A tyrosine sits in the middle of this site, on a helical face of the target, and it offers a binder two things at once: a broad ring to pack against and a hydroxyl to bond with. The target is YlbF from Ignavigranum ruoffiae, a member of a family that controls sporulation, competence and biofilm development.

Target sequence: MNNNIYDTANQLERDLRNLESYQALKAIMTEIHNNAQSADLFSDYRKQTQAYQQKILKAEQVTEEELAQLQDLTDKVKKDPLINKLMQEEQRVSQVIHDIYGMINRPLEELYRFDS

The binder is a nanobody, and its residues are counted straight along the chain.

Starting binder sequence: QVQLQESGGGLVQAGGSLRLSCAVSGSIYRIHSTGWYRQAPGKQREFVASISSGGGTNYRDSVKGRFTISRDNAKNTVYLQMNSLKPEDTAVYYCNALASEKVGGFIDYFYWGQGTQVTVSS

Backbone model:
């Protein structure tokens, strides 16, 4: 039995990489990178959403032009066949990650649980 | 999927108050920000107020001091308290969120509500 928490975490990473759901997600990401239209759209969307988030964190105002651009990109992302498939495949992997976070957090949650 | 539902709009006299609510439901892992935007007929949608995950707020200059955005994390609900309303505040008010749907989600998405009408009569 391995008592080193970091060795256990490394094994968890390897197991995650071998999941069928992870492999499916990896495959769709590769398809997106190989499709210039989808890749550019995906990159633009991520860039603009990150810029928006930074403005919110800095208490800066979002311009009407930026908002219109974000709405347009959002509409295009949701209609792009490959990005839409990515959205669907993320759900399976995200459920596994959610379950693992729950298990890892339990010891601390038990220490800080205060019932009324 | 994530859904936003606004409520609390209506007709109010100038100088009056309204409180808008936006309930966020669905499979939500993390909300990065929520906010209120408004659109008058024939005009572009404009920013009104936002609140970040850390609690930082931001306001359009024309509403600062009159409007207050707040959040109830237990209910996943965001509020916009609108005081000293003016006829120029008349618009459809939209709630939005930038959020991740799932734990470990790799894409943040903008979500919009359907809007609630606010009409301020003189």
């Amino acid at each position: 039995m391995n008592n080193n928490i970091y060795d256990t975490a490394n094994q968890l990473e390897r197991d995650l990489r071998n999941l069928e759901s992870y492999q499916a997600l990896k495959a769709i990401m590769t398809e997106i990178h190989n499709n210039a239209q989808s890749a550019d759209l995906f990159s633009d969307y991520r860039k603009q959403t990150q810029a928006y988030q930074q403005k919110i964190l800095k208490a800066e105002q979002v311009t009407e032009e930026e908002l219109a651009q974000l709405q347009d990109l959002t509409d295009k992302v949701k209609k792009d066949p490959l990005i839409n498939k990515l959205m669907q495949e993320e759900q399976r992997v995200s459920q596994v990650i959610h379950d693992i976070y729950g298990m890892i957090n339990r010891p601390l949650e038990e220490l800080y649980r205060f019932d009324s | 999927q994530v859904q936003l539902q606004e409520s609390g709009g209506g007709l109010v006299q100038a100088g009056g108050s309204l409180r808008l609510s936006c309930a966020v439901s669905g499979s939500i892992y993390r909300i990065h920000s929520t906010g209120w935007y408004r659109q008058a007929p024939g005009k572009q949608r404009e920013f009104v107020a936002s609140i970040s995950s850390g609690g930082g707020t931001n306001y359009r200059d024309s509403v600062k001091g009159r409007f207050t955005i707040s959040r109830d994390n237990a209910k996943n609900t965001v509020y916009l308290q609108m005081n000293s309303l003016k006829p120029e505040d008349t618009a459809v008010y939209y709630c939005n969120a930038l959020a991740s749907e799932k734990v470990g989600g790799f894409i943040d998405y903008f979500y919009w509500g359907q809007g609630t009408q606010v009409t301020v009569s003189s």

That tyrosine is the target's Tyr52. In the starting model, the binder's Tyr37 hydrogen-bonds to it, while the binder's Leu98 and Phe110 pack against it. Around it lie greasy patches, such as the target's Ile56, Leu67 and Met87, and charged residues, such as Glu64 and Glu90.

Structures and outcomes here are all computed, not measured: each effect comes from comparing how a structure prediction model rates the interfaces. At each step we mutate the running best and ask whether the change is kept.

## Step 1: Ser52

Our first mutation is asparagine in place of Ser52, in the binder's CDR2. The grip of the variant on the target is predicted to neither tighten nor loosen, so the running best stays. Ser52 only grazes the target's Ile56 and Leu57, and the new side chain has no clearly modelled position. There was probably little contact here to lose.

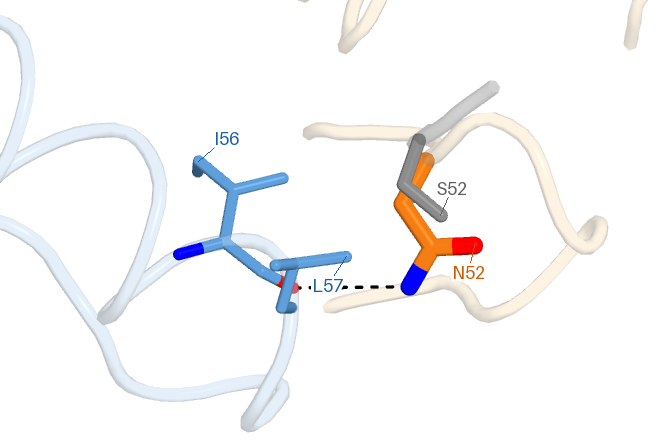
Asparagine in place of Ser52, near the target's Ile56 and Leu57; the old side chain is gray, the new one orange and the target's residues blue. Throughout, dashed lines are the polar contacts of just the one model drawn; the text follows the consensus of the predictions, so the two can differ.

## Step 2: Ser33 and Val103

Now two mutations together: phenylalanine in place of Ser33 in CDR1, and tryptophan in place of Val103 in CDR3. The interface is predicted to be about as stable as before, and the running best stays. Phe33 keeps the contact with the target's Ile56 and adds Gln53. Trp103 gives up Ile97 and Tyr101 for His98, and Leu98 of the binder loses Tyr52. Gains and losses plausibly cancel.

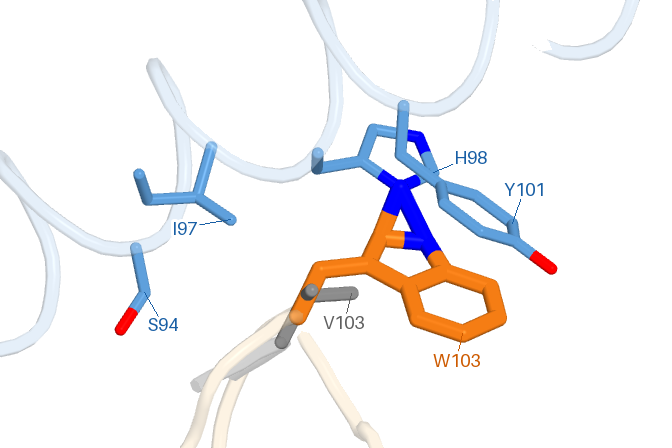
Tryptophan in place of Val103, with the target's Ser94, Ile97, His98 and Tyr101.

## Step 3: Ser33 and Tyr109

This step puts glutamate in place of Ser33 and histidine in place of Tyr109, in CDR3. Binding is expected to decrease relative to the running best, which we keep. Before, Ser33 packs on the target's Ile56 and Tyr109 on its Met87; afterwards neither new side chain is placed reliably. A charge beside Ile56 is probably unwelcome, but the pair can't tell us which mutation does the harm.

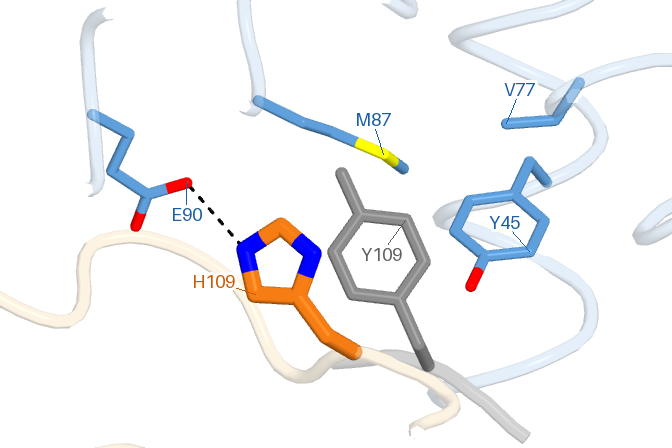
Histidine in place of Tyr109, with the target's Tyr45, Val77, Met87 and Glu90.

## Step 4: Tyr29 and Leu98

Next, phenylalanine in place of Tyr29 in CDR1, with tryptophan in place of Leu98 in CDR3. The double variant is predicted to show weaker binding than the running best, so it is dropped. Tyr29 has no steady contact to lose. Leu98 does: it packs on the target's Thr49, Tyr52 and Gln53, and the model finds no dependable position for the tryptophan. Perhaps the larger side chain is too bulky here, though the two mutations are not separated.

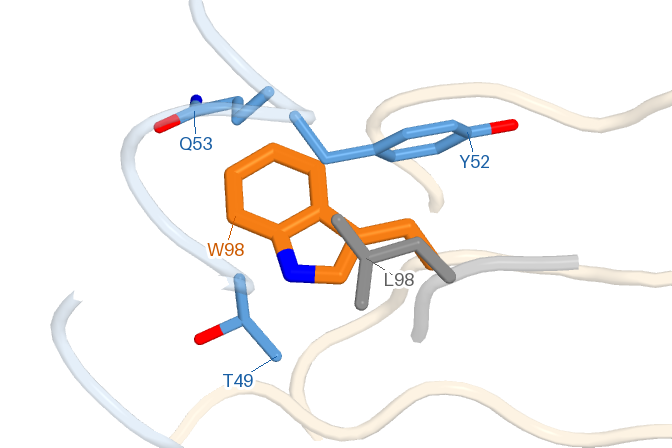
Tryptophan in place of Leu98, with the target's Thr49, Tyr52 and Gln53.

## Step 5: Asp108 and Phe110

We stay in CDR3, with asparagine in place of Asp108 and leucine in place of Phe110. When you put both into the binder, predicted affinity for the target rises, and this pair becomes the running best. Asp108 only brushes the target, whereas Asn108 hydrogen-bonds to the target's Gln53. Leu110 keeps what Phe110 had: a bond from its backbone to Tyr45, and packing on Tyr52 and Leu70. A neutral amide probably suits Gln53 well, but the gain belongs to the pair.

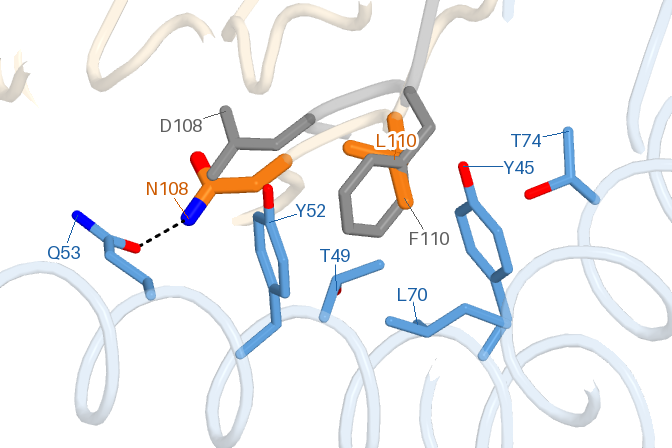
Leucine in place of Phe110 and asparagine in place of Asp108, with the target's Tyr45, Thr49, Tyr52, Gln53, Leu70 and Thr74.

## Step 6: Asn58 and Ile107

Two mutations again: tryptophan in place of Asn58 in CDR2, and arginine in place of Ile107 in CDR3. Together they are predicted to yield a much looser binder of the target, and the running best stands. Asn58 hydrogen-bonds to the backbone of the target's Ala59 and Glu60; Ile107 packs on Phe42 and Glu90. Neither replacement has a trustworthy position. Tryptophan can't readily replace asparagine's polar amide, which may be part of the cost.

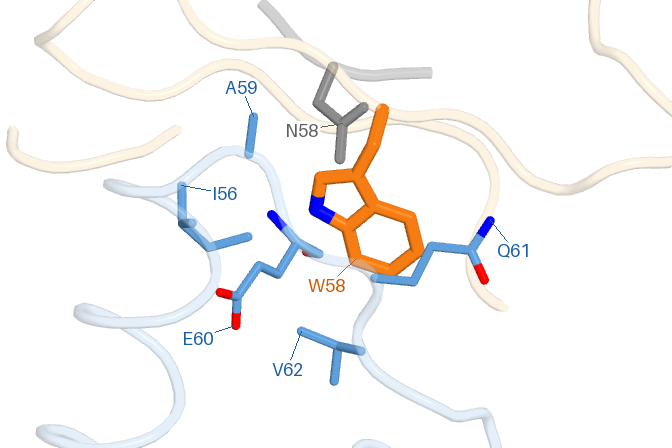
Tryptophan in place of Asn58, with the target's Ile56, Ala59, Glu60, Gln61 and Val62.

## Step 7: Gly56

Here is a single mutation, arginine in place of Gly56 in CDR2. The grip of the variant on the target is predicted to hold steady, neither tighter nor looser, and the running best is unchanged. Gly56 touches nothing steadily. Arg56 bonds to the backbone of the target's Leu57 and packs on Ala59, but elsewhere the backbone bond from the binder's Glu101 to Ser94 disappears. The new contacts may simply be offset by that loss.

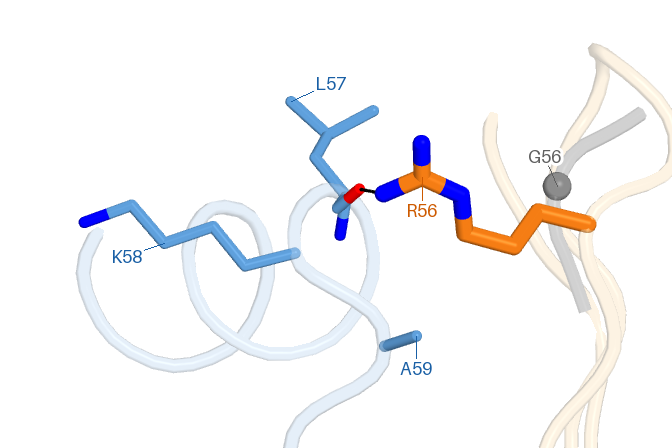
Arginine in place of Gly56, with the target's Leu57, Lys58 and Ala59.

## Step 8: Tyr59 and Tyr109

Now tryptophan in place of Tyr59 in CDR2, and glutamine in place of Tyr109. The interface is predicted to be less stable, and we keep the running best. Tyr59 bonds through its backbone to the target's Gln61. Tyr109 now packs on Phe42, Tyr45, Met87 and Glu90, and hydrogen-bonds to Glu90. Neither new side chain is confidently placed. Glutamine has no aromatic ring to cover that greasy surface, a likely part of the problem.

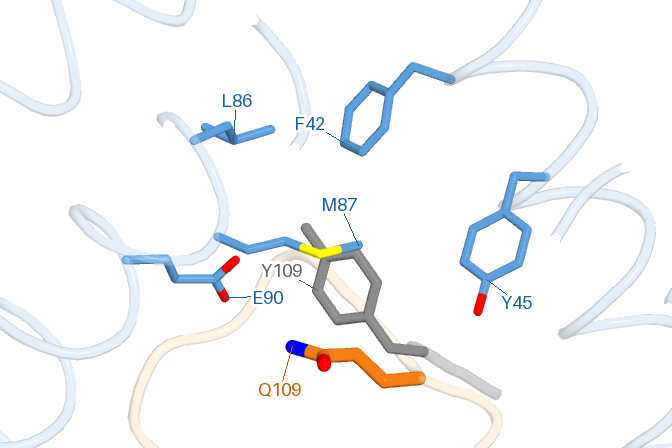
Glutamine in place of Tyr109, with the target's Phe42, Tyr45, Leu86, Met87 and Glu90.

## Step 9: Asn58 and Tyr109

Tryptophan in place of Asn58 returns, this time with threonine in place of Tyr109. Binding is expected to decrease greatly relative to the running best, so neither is carried forward. The contacts at stake are familiar: Asn58 with the backbone of the target's Ala59 and Glu60, and Tyr109 with the patch around Met87 and Glu90. Again the model can't settle the new side chains. Threonine is probably too small to fill tyrosine's place, but the blame remains shared.

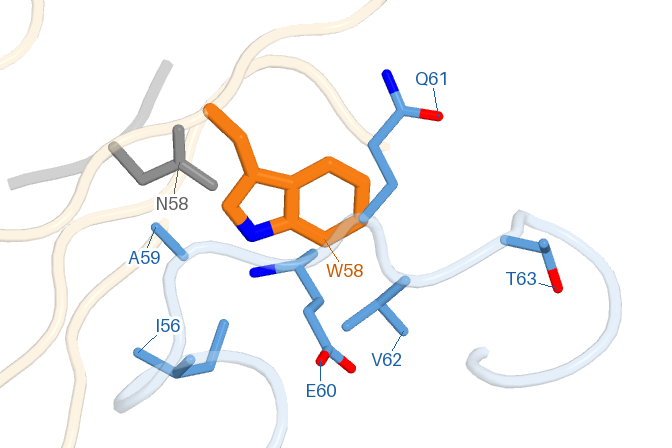
Tryptophan in place of Asn58, with the target's Ile56, Ala59, Glu60, Gln61, Val62 and Thr63.

## Step 10: Ile28

A single mutation in CDR1: leucine in place of Ile28. The variant is predicted to show far stronger binding than the running best, and it takes over that role. Ile28 has no steady contact, while Leu28 packs on the target's Gln95 and His98. Some other contacts come and go, including loss of the backbone bond from Glu101 to Ser94. These modest changes don't fully explain so large a predicted gain.

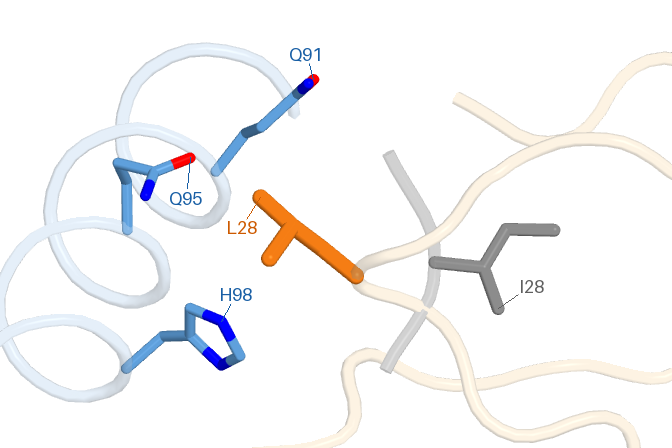
Leucine in place of Ile28, with the target's Gln91, Gln95 and His98.

## Step 11: Tyr109

Leucine in place of Tyr109 comes alone, so position 109 gets a clean test. When you put it into the binder, predicted affinity for the target falls sharply, and the running best stays. Leu109 still packs on the target's Tyr45 and Met87, but the hydrogen bond to Glu90 is gone. Leucine has no polar group to make it, which is the likeliest reason for the drop.

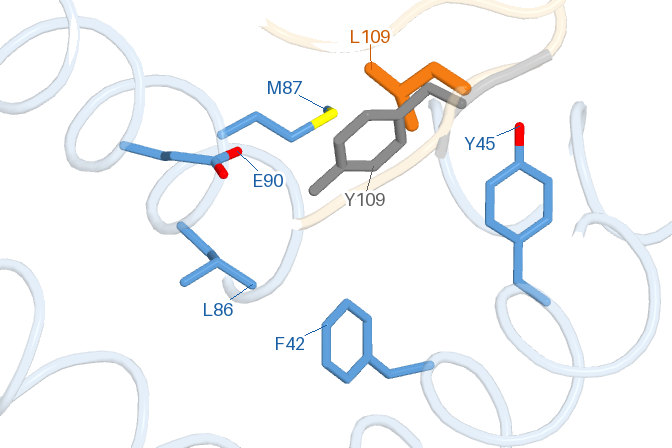
Leucine in place of Tyr109, with the target's Phe42, Tyr45, Leu86, Met87 and Glu90.

## Step 12: Val103 and Tyr111

Two CDR3 mutations: proline in place of Val103, and isoleucine in place of Tyr111. Applied to this binder, they are predicted to yield a looser binder of the target, and they are set aside. Pro103 still packs on the target's Ile97 but loses the backbone bond to Ser94. Tyr111's light touch on Met87 goes too. Proline is poorly suited to backbone hydrogen bonding, so that loss may matter, though the test is a joint one.

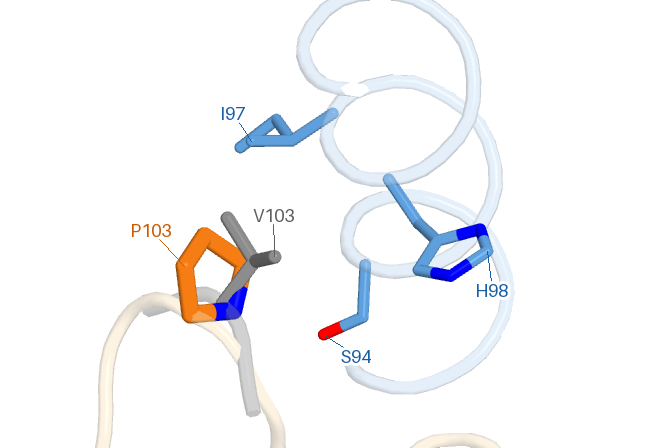
Proline in place of Val103, with the target's Ser94, Ile97 and His98.

## Step 13: Leu28 and Ser52

Back to two earlier positions, with serine in place of Leu28 and threonine in place of Ser52. The grip of the double variant on the target is predicted to tighten, and it becomes the running best. Ser28 gives up the contacts with the target's Gln95 and His98, so those were evidently not essential. Thr52 lightly touches Ile56 and Leu57, where its extra methyl group may be at home. We can't say which mutation helps.

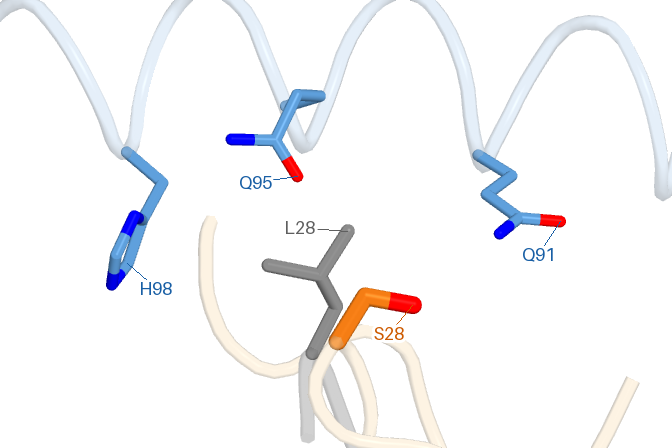
Serine in place of Leu28, with the target's Gln91, Gln95 and His98.

## Step 14: Ile107

Glutamine in place of Ile107 is next, on its own. The interface is predicted to be as stable as before, and the running best stays. Ile107 packs on the target's Phe42; Gln107 keeps that contact and adds packing and a hydrogen bond to Arg46. The polar gain is probably balanced by the loss of a greasier side chain.

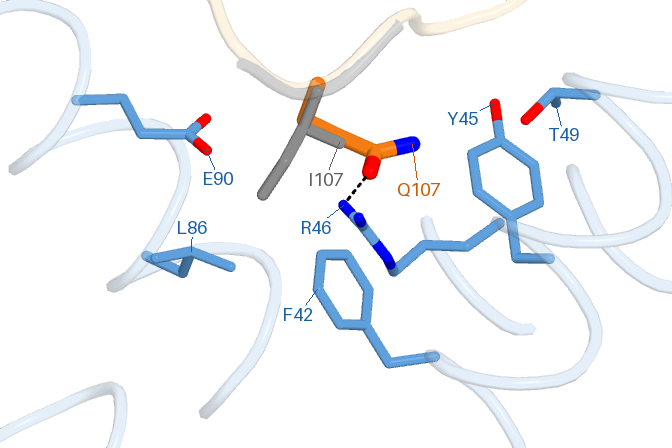
Glutamine in place of Ile107, with the target's Phe42, Tyr45, Arg46, Thr49, Leu86 and Glu90.

## Step 15: Lys102 and Tyr109

This step joins arginine in place of Lys102, in CDR3, with threonine in place of Tyr109. Binding is expected to decrease relative to the running best, which we keep. Arg102, like Lys102, barely reaches the target. Thr109 only grazes Tyr45 and Met87 and has no bond to Glu90. The binder's Phe106 gains backbone bonds to Arg46 and Glu90, apparently not enough to make up for the small side chain at 109.

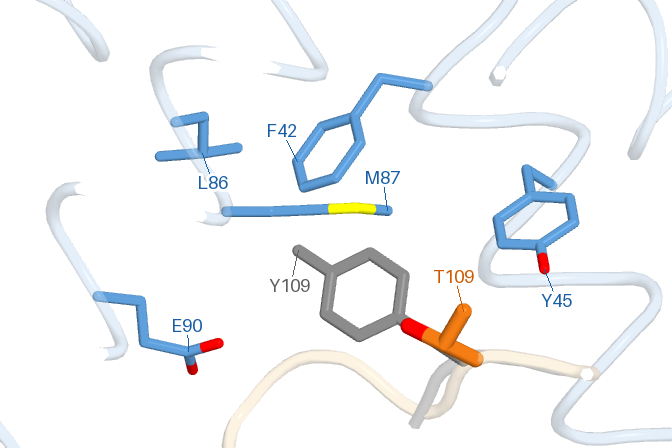
Threonine in place of Tyr109, with the target's Phe42, Tyr45, Leu86, Met87 and Glu90.

## Step 16: Tyr109

Phenylalanine in place of Tyr109 keeps the ring and removes only the hydroxyl. The variant is predicted to show weaker binding than the running best, so tyrosine remains. Phe109 still packs on the target's Tyr45 and Met87, but its contacts with Glu90, hydrogen bond included, are lost. The missing hydroxyl is the natural suspect.

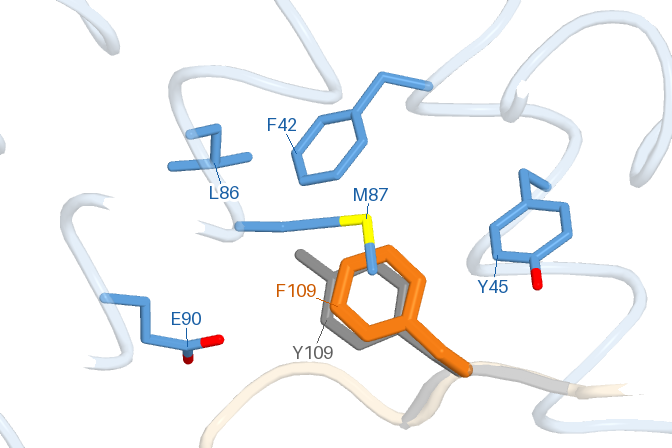
Phenylalanine in place of Tyr109, with the target's Phe42, Tyr45, Leu86, Met87 and Glu90.

## Step 17: Ser28

We return to CDR1 with glutamine in place of Ser28. When you put it into the binder, predicted affinity for the target holds, and the running best is unchanged. Ser28 makes no steady contact, and Gln28 merely skims the target's Gln91 and Gln95. Such light contact probably adds little.

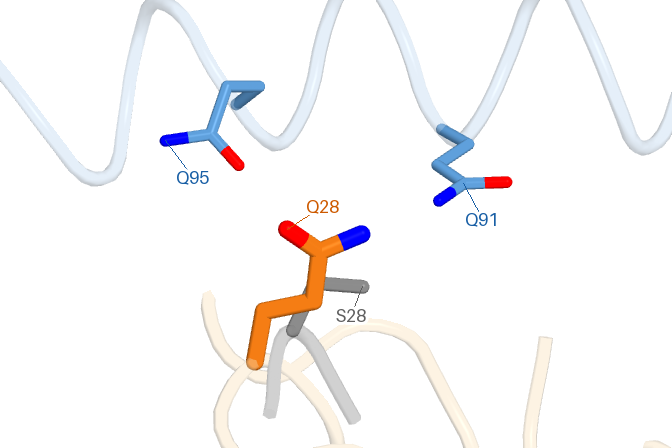
Glutamine in place of Ser28, with the target's Gln91 and Gln95.

## Step 18: Tyr109 and Leu110

Here we put glutamate in place of Tyr109 and tyrosine in place of Leu110. Together they are predicted to yield a far looser binder of the target, and the running best stands. Tyr109's contacts with Tyr45, Met87 and Glu90 are at risk, as is Leu110's packing on Tyr52 and Leu70; neither new side chain is placed with confidence. A negative charge near the target's Glu90 should repel, though Tyr110 may share the blame.

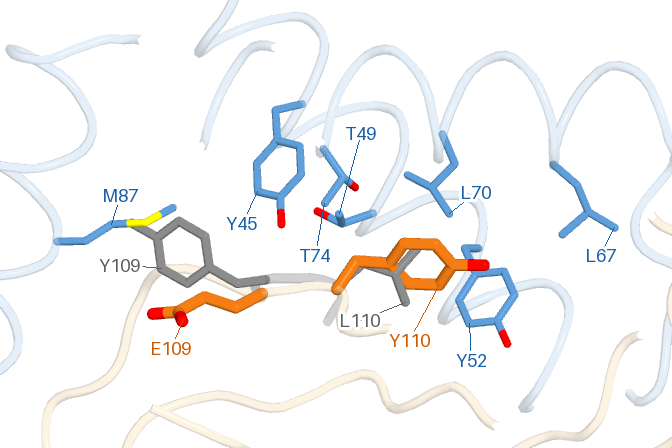
Tyrosine in place of Leu110 and glutamate in place of Tyr109, with the target's Tyr45, Thr49, Tyr52, Leu67, Leu70, Thr74 and Met87.

## Where we end up

The overall best is the variant from step 13. It differs from the start by Ser28, Thr52, Asn108 and Leu110, and is predicted to bind far better.

Final binder sequence: QVQLQESGGGLVQAGGSLRLSCAVSGSSYRIHSTGWYRQAPGKQREFVASITSGGGTNYRDSVKGRFTISRDNAKNTVYLQMNSLKPEDTAVYYCNALASEKVGGFINYLYWGQGTQVTVSS

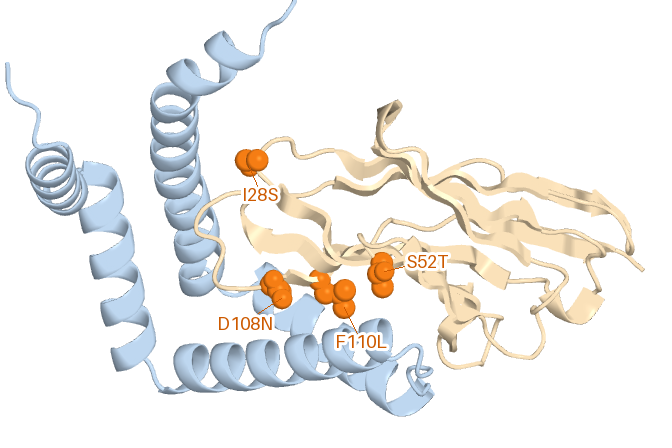
The whole final complex, target in pale blue and binder in pale orange, with the side chains that differ from the start as orange spheres.

## What this target wants

The clearest lesson sits at binder position 109. The predictions favor tyrosine, which combines a ring over the target's Tyr45 and Met87 with a hydrogen bond to Glu90. Phenylalanine and leucine each fall short alone; histidine, glutamine, threonine and glutamate appear only in losing pairs.

Around the target's Tyr52, they favor leucine at 110 and, less certainly, at 98, with asparagine at 108 to meet Gln53. The gain at 108 and 110 came as a pair. At 58, asparagine reaches the loop backbone, and tryptophan is best avoided, although it was never tested alone. Valine at 103 looks sound; proline is doubtful there, again from a pair.

Other positions are more forgiving. Serine and glutamine look equal at 28, as do isoleucine and glutamine at 107, and glycine and arginine at 56. At 52, a small side chain suffices. So the predictions favor protecting the tyrosine at 109 and the polar contacts at 58 and 108, and being wary of bulk or added charge where the fit is already close.